Design review of a minibinder against Schistosoma BolA-like protein 3

The starting design is an 81-residue minibinder that lays its fourth strand alongside a strand of the target, BolA-like protein 3 from Schistosoma, and rests neighbouring side chains against the target's helices. All structures and binding effects described here are computed, not measured.

Target sequence: MATARETKIETILKENFPNSRLVSVSDVSGGCGAMFEIVIEAEEFASLSVLQQHRAVKKALRDEIKDMHGLTIKTKA

Starting binder sequence: MTITAENVRELFAAPPGTEIAARLSNGRIASVFLDEDGKLVALVVDERGEGETLTLPDAKDDPEDAAALTNAFIDRLEAEQ

The backbones of binder T53 and T55 pair with target I73 and L71, and the same threonines hydrogen-bond to target H54 and K58. Binder L54 and F73 pack against target T72. On the helical side, binder D35 and E36 form salt bridges with target K58 and R55, while binder D58 and D65 hydrogen-bond to H69 in a target loop.

The first candidate makes the replacement L54D in the binder's fourth strand, where leucine rests on target T72. Predicted affinity for the target weakens sharply. The variant has no reliably modelled pose, so its contacts are unknown. A likely cause is that aspartate puts a charge where a nonpolar side chain was packed, and it is also a poor strand former.

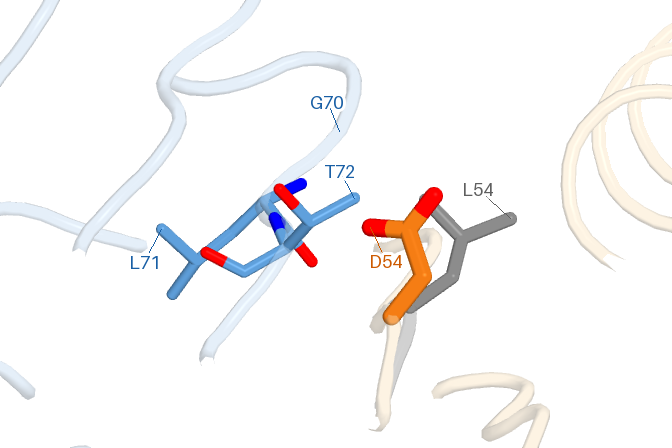
L54D laid onto the earlier design's pose near target G70, L71 and T72, with the old side chain gray, the new one orange and target residues blue. Dashes in these pictures mark polar contacts in a single prediction; the text goes by what most predictions agree on, which may be fewer bonds.

The next candidate combines D35N and K39R. In the binder's second strand D35 pairs with target K58, and in its third K39 lies against target I65. Relative to the starting design, predicted binding deteriorates greatly, and no dependable pose emerges. Neutral asparagine cannot keep the salt bridge, which may explain the loss, but the effects of the two replacements cannot be separated.

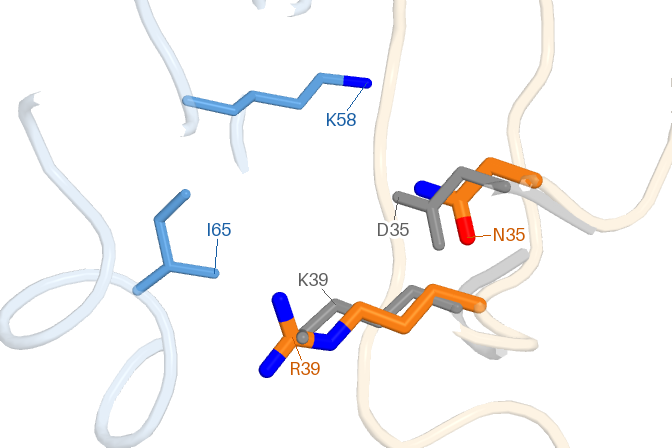
D35N and K39R with target K58 and I65.

L43A and P57S also come together. Binder L43, in the third strand, packs against target L51, while the loop residue P57 only brushes target I65, M68, H69 and G70. In this variant, modelled recognition of the target improves, and both replacements pass into the best design so far. A43 keeps little contact with target L51, S57 hydrogen-bonds to the backbone of target M68 and H69, and binder V45 and T55 gain packing on target V50 and L71. Either the new loop bonds or a closer fit around the smaller alanine could be responsible.

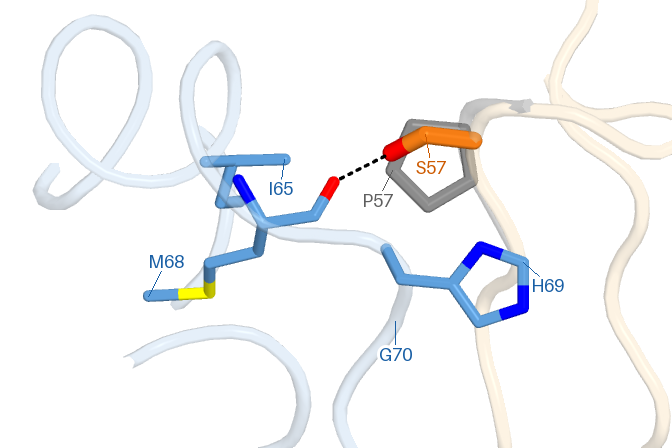
P57S with target I65, M68, H69 and G70.

G49Y replaces a glycine in the binder's fourth strand that grazes target V50. The interface is predicted to bind far worse than in the best design so far. The tyrosine makes only faint contact with target V50 and Q53, which does not explain so large a loss.

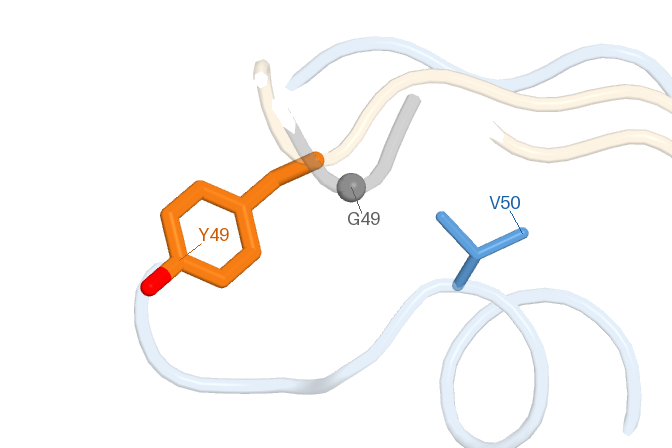
G49Y with target V50.

T53S removes a methyl group from the binder threonine that packs against and hydrogen-bonds to target H54 while pairing with the backbone of target I73. The replacement is predicted to stabilize the complex and is carried forward. Serine keeps all of those contacts, and binder S57 now leans on target H69. Keeping the hydroxyl with less bulk may let the two chains settle together more comfortably.

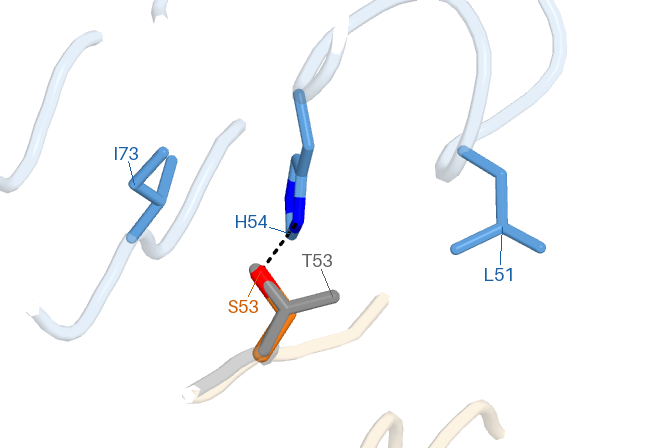
T53S with target L51, H54 and I73.

S53N exchanges that serine, with its hydrogen bond to target H54, for a longer amide. Much worse binding is expected. No trustworthy pose is found, but a reasonable inference is that being polar is not enough here: asparagine holds its bonding atoms at a different distance and angle from a hydroxyl.

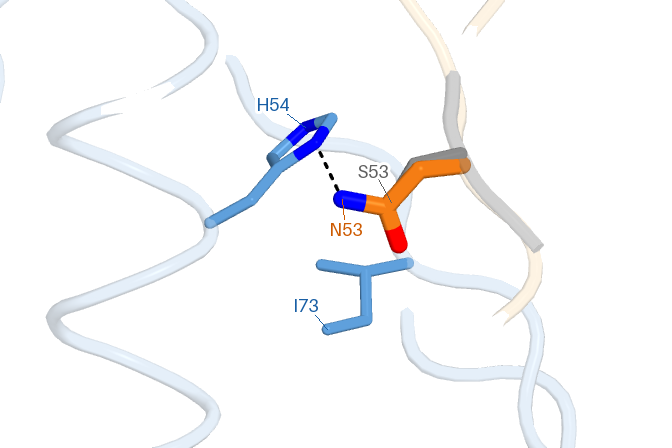
S53N with target H54 and I73.

Another candidate pairs K39R with S53M. At this stage binder K39 only skims target I65, and S53 is bonded to target H54. Together the replacements greatly weaken predicted affinity. Arginine packs against target I65, and methionine against target L51 and H54, with the backbone pairing intact but the hydrogen bond to H54 gone. The added packing apparently cannot make up for the serine, although arginine may share in the loss.

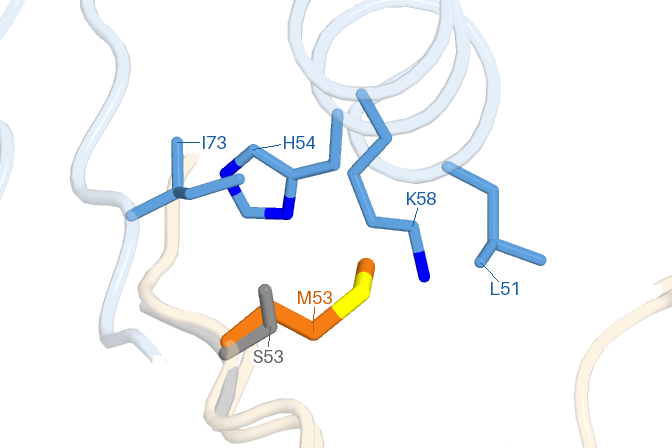
S53M with target L51, H54, K58 and I73.

L56Q puts a polar side chain in place of a leucine of the binder's fourth strand that lightly touches target H69 and G70. Computed binding stays about the same, and leucine is retained. Glutamine is equally peripheral. Elsewhere binder L69 gains packing on target M35, while binder T55 loses it on target L71, as do binder S57 and D58 on target H69. These shifts may cancel or simply matter little.

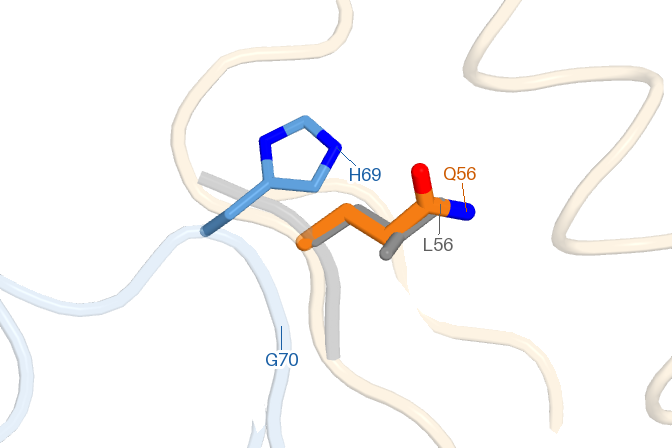
L56Q with target H69 and G70.

K39Y places an aromatic ring in the binder's third strand, where lysine just reaches target I65. Predicted recognition is improved over the best design so far, and the tyrosine joins L43A, T53S and P57S. It packs against target I65, while binder S57 trades its packing on target H69 for a hydrogen bond to that residue's backbone. A broad ring probably covers the nonpolar isoleucine better than a flexible, charged chain does.

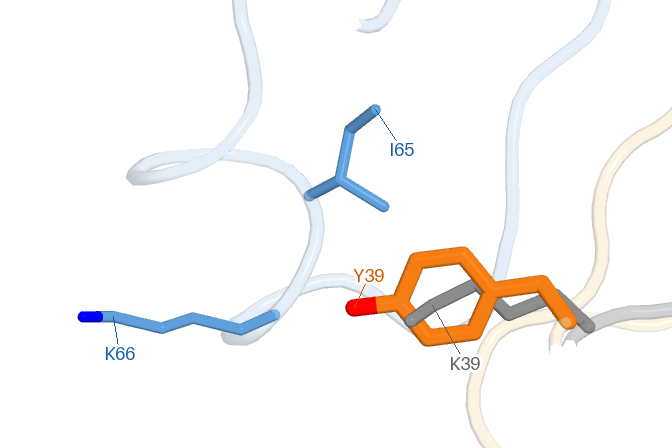
K39Y with target I65 and K66.

S53H sets an imidazole where the binder's serine hydrogen-bonds to target H54. The modelled interface binds worse. Histidine still packs against H54 and pairs with the backbone of target I73, but the side-chain hydrogen bond disappears and binder V45 loses its packing on target V50. The ring seems a poor fit for a site that suits a small hydroxyl.

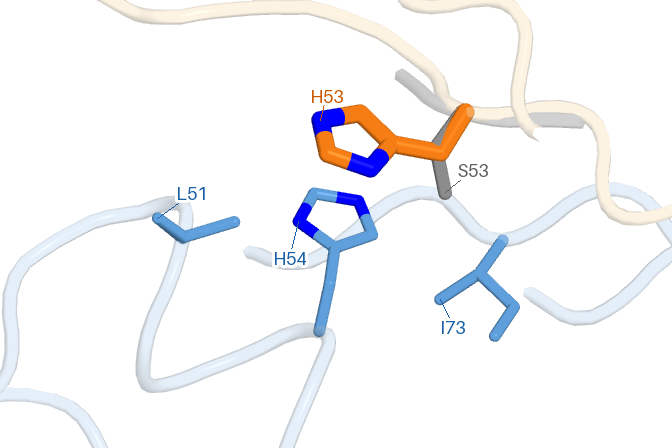
S53H with target L51, H54 and I73.

S53Y replaces the same serine beside target H54 with a residue that carries its hydroxyl at the end of a ring. This is predicted to destabilize the complex. Tyrosine lies against target L51 and H54 and preserves the strand pairing, yet makes no hydrogen bond to H54. Its hydroxyl is presumably too far from the backbone to do the serine's job.

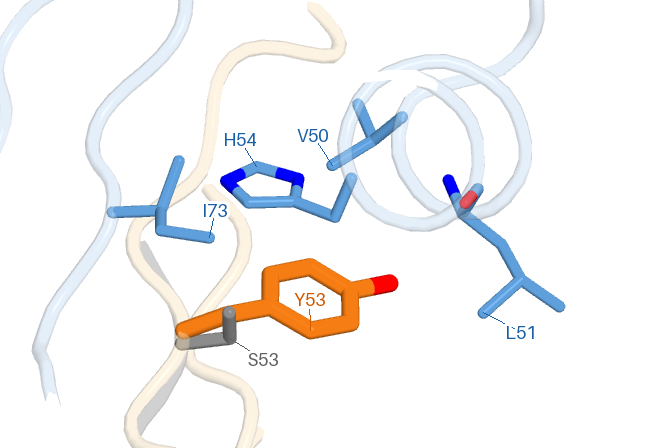
S53Y with target V50, L51, H54 and I73.

L56I changes the branching of the binder leucine that sits at the edge of target H69 and G70. No real change in binding is expected, and the replacement is not kept. Isoleucine makes the same marginal contacts. Taken with the glutamine result, this suggests that the side chain contributes little to the interface.

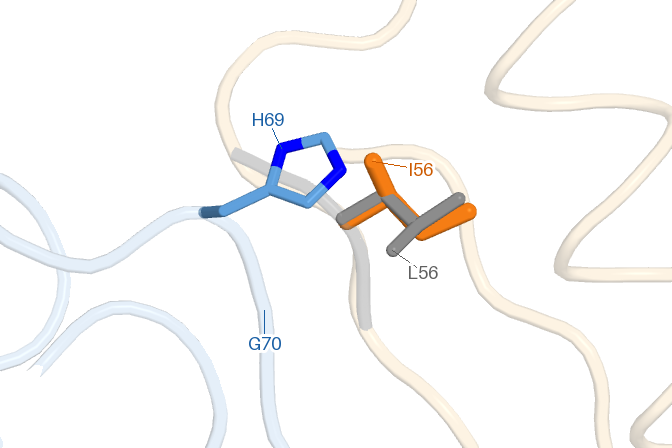
L56I with target H69 and G70.

G49Y is now made in a binder that also carries S53 and Y39, with the glycine still only grazing target V50. This time predicted affinity is left about as it is, and glycine stays. The tyrosine again scarcely meets V50. The contacts do not explain the difference from its earlier showing, but the effect of a replacement can evidently depend on the design that receives it.

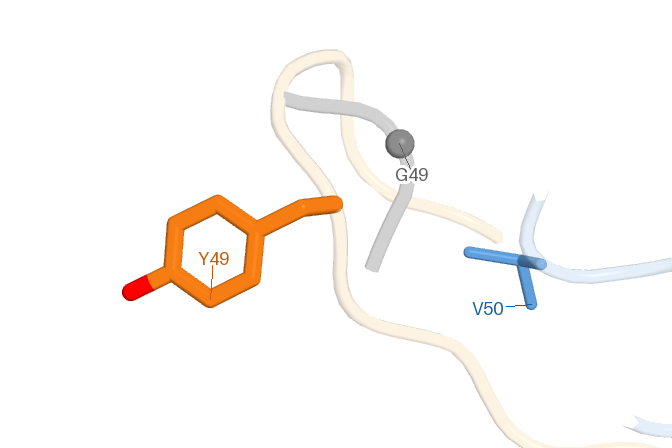
G49Y with target V50.

E52K reverses the charge of a residue in the binder's fourth strand that lies against target K74. Relative to the best design so far, modelled binding is essentially unchanged, so glutamate remains. Lysine packs against K74 as well. The glutamate had no salt bridge there, so the contact probably depends on the hydrocarbon stem that both side chains share.

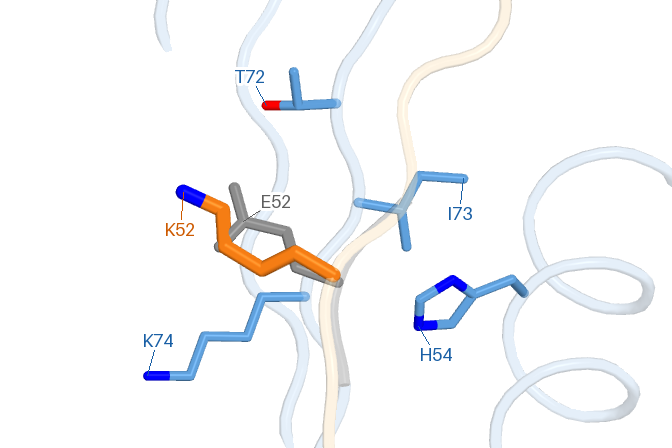
E52K with target H54, T72, I73 and K74.

V41A trims a valine of the binder's third strand that is only just in contact with target K58. Predicted recognition about equals that of the best design so far, which keeps its valine. Alanine touches K58 just as lightly, and binder S57 gains a hydrogen bond to the backbone of target I65 without evident benefit. The valine's extra bulk appears to do little for binding.

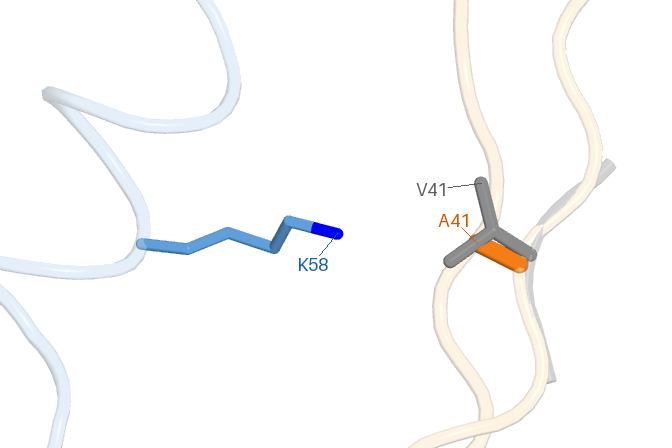
V41A with target K58.

T55Y replaces the binder threonine that hydrogen-bonds to target K58, packs against target K58 and L71, and pairs with the L71 backbone. The interface is computed to bind much as before, and threonine is retained. Tyrosine keeps the backbone pairing and packs against target K58 and I73, but loses the hydrogen bond to K58. Meanwhile binder D37 gains a salt bridge to that lysine, binder Y39 packs against it, and the backbone of binder G51 bonds to target H54. These gains may offset what is lost.

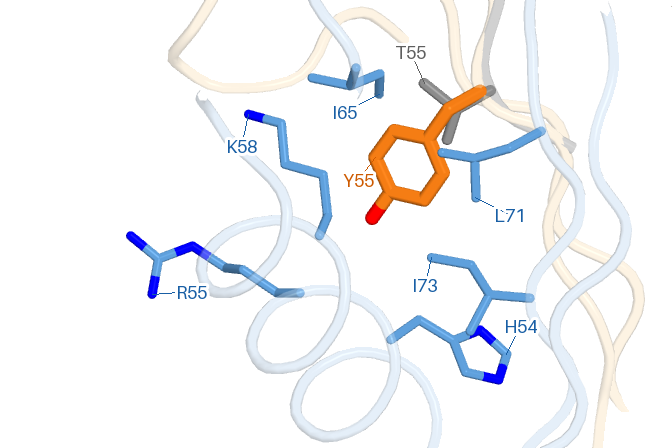
T55Y with target H54, R55, K58, I65, L71 and I73.

D58E lengthens the acidic binder loop residue that hydrogen-bonds to and rests on target H69. The predicted stability of the complex hardly moves, and aspartate stays. Glutamate makes the same contacts, suggesting that the loop can present a carboxylate to the histidine at either length.

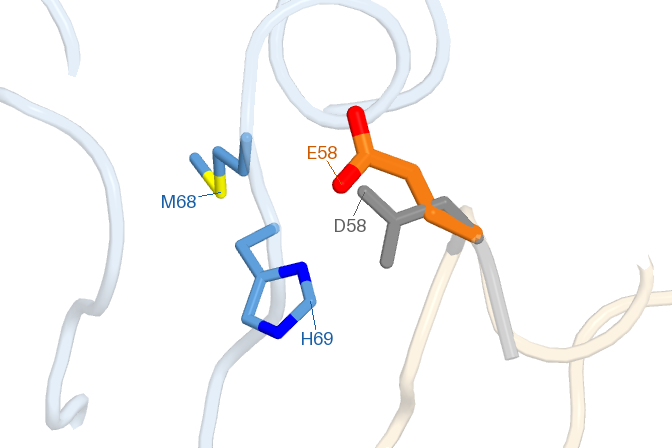
D58E with target M68 and H69.

S57P restores the original proline in the binder loop, where serine hydrogen-bonds to the backbone of target M68 and H69. Little change in binding is expected, and serine is kept. Proline gives up those bonds and packs against target I65 and M68, while binder T55 loses its packing on target L71. Nonpolar contact may substitute for the hydrogen bonds. The result also hints that L43A mattered in the earlier paired gain, although the design has changed since and L43A is never tested alone.

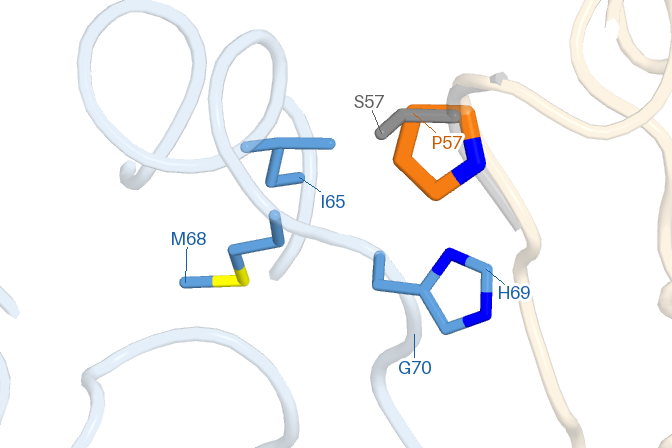
S57P with target I65, M68, H69 and G70.

The best design overall carries K39Y, L43A, T53S and P57S. It is predicted to bind far better than the starting design, and its interface is modelled with confidence.

Final binder sequence: MTITAENVRELFAAPPGTEIAARLSNGRIASVFLDEDGYLVAAVVDERGEGESLTLSDAKDDPEDAAALTNAFIDRLEAEQ

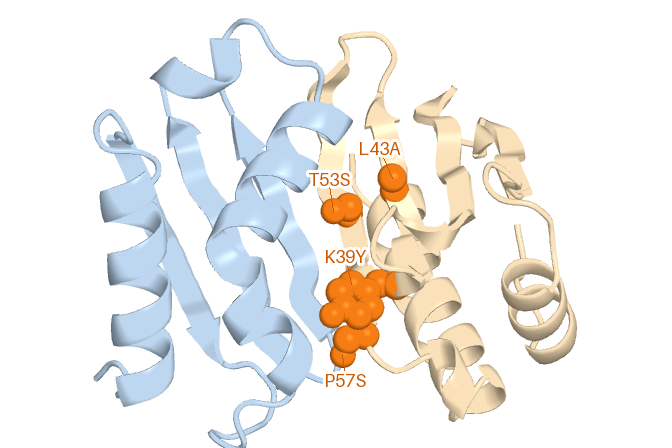
The whole final complex, with the target pale blue, the binder pale orange and the side chains that differ from the start shown as orange spheres.

For this target, the predictions favor a binder strand whose positions 53 and 55 pair with the backbone of target I73 and L71. At binder position 53 they favor a small hydroxyl that can bond to target H54, with serine ahead of threonine. They also favor leucine over aspartate at binder position 54, against target T72, and tyrosine over lysine at 39, against target I65. Around this core, the best model has binder D35 and E36 facing target K58 and R55, binder D58, D65 and L69 gathered at target H69, and binder F33 and V45 covering target L51 and V50, though the need for each is not established. Alanine at binder position 43 and serine at 57 are favored as a pair, with proline at 57 serving about as well in the final design.

Binder positions 41, 52, 55, 56 and 58 accept the replacements tried with no clear change in predicted binding, and tyrosine at 49 is neutral at best. The predictions argue against aspartate at 54, against asparagine, histidine or tyrosine at 53, and against K39R combined with either D35N or S53M. Beside target H54 in particular, they favor keeping the short hydrogen-bonding side chain over adding a larger one for extra packing.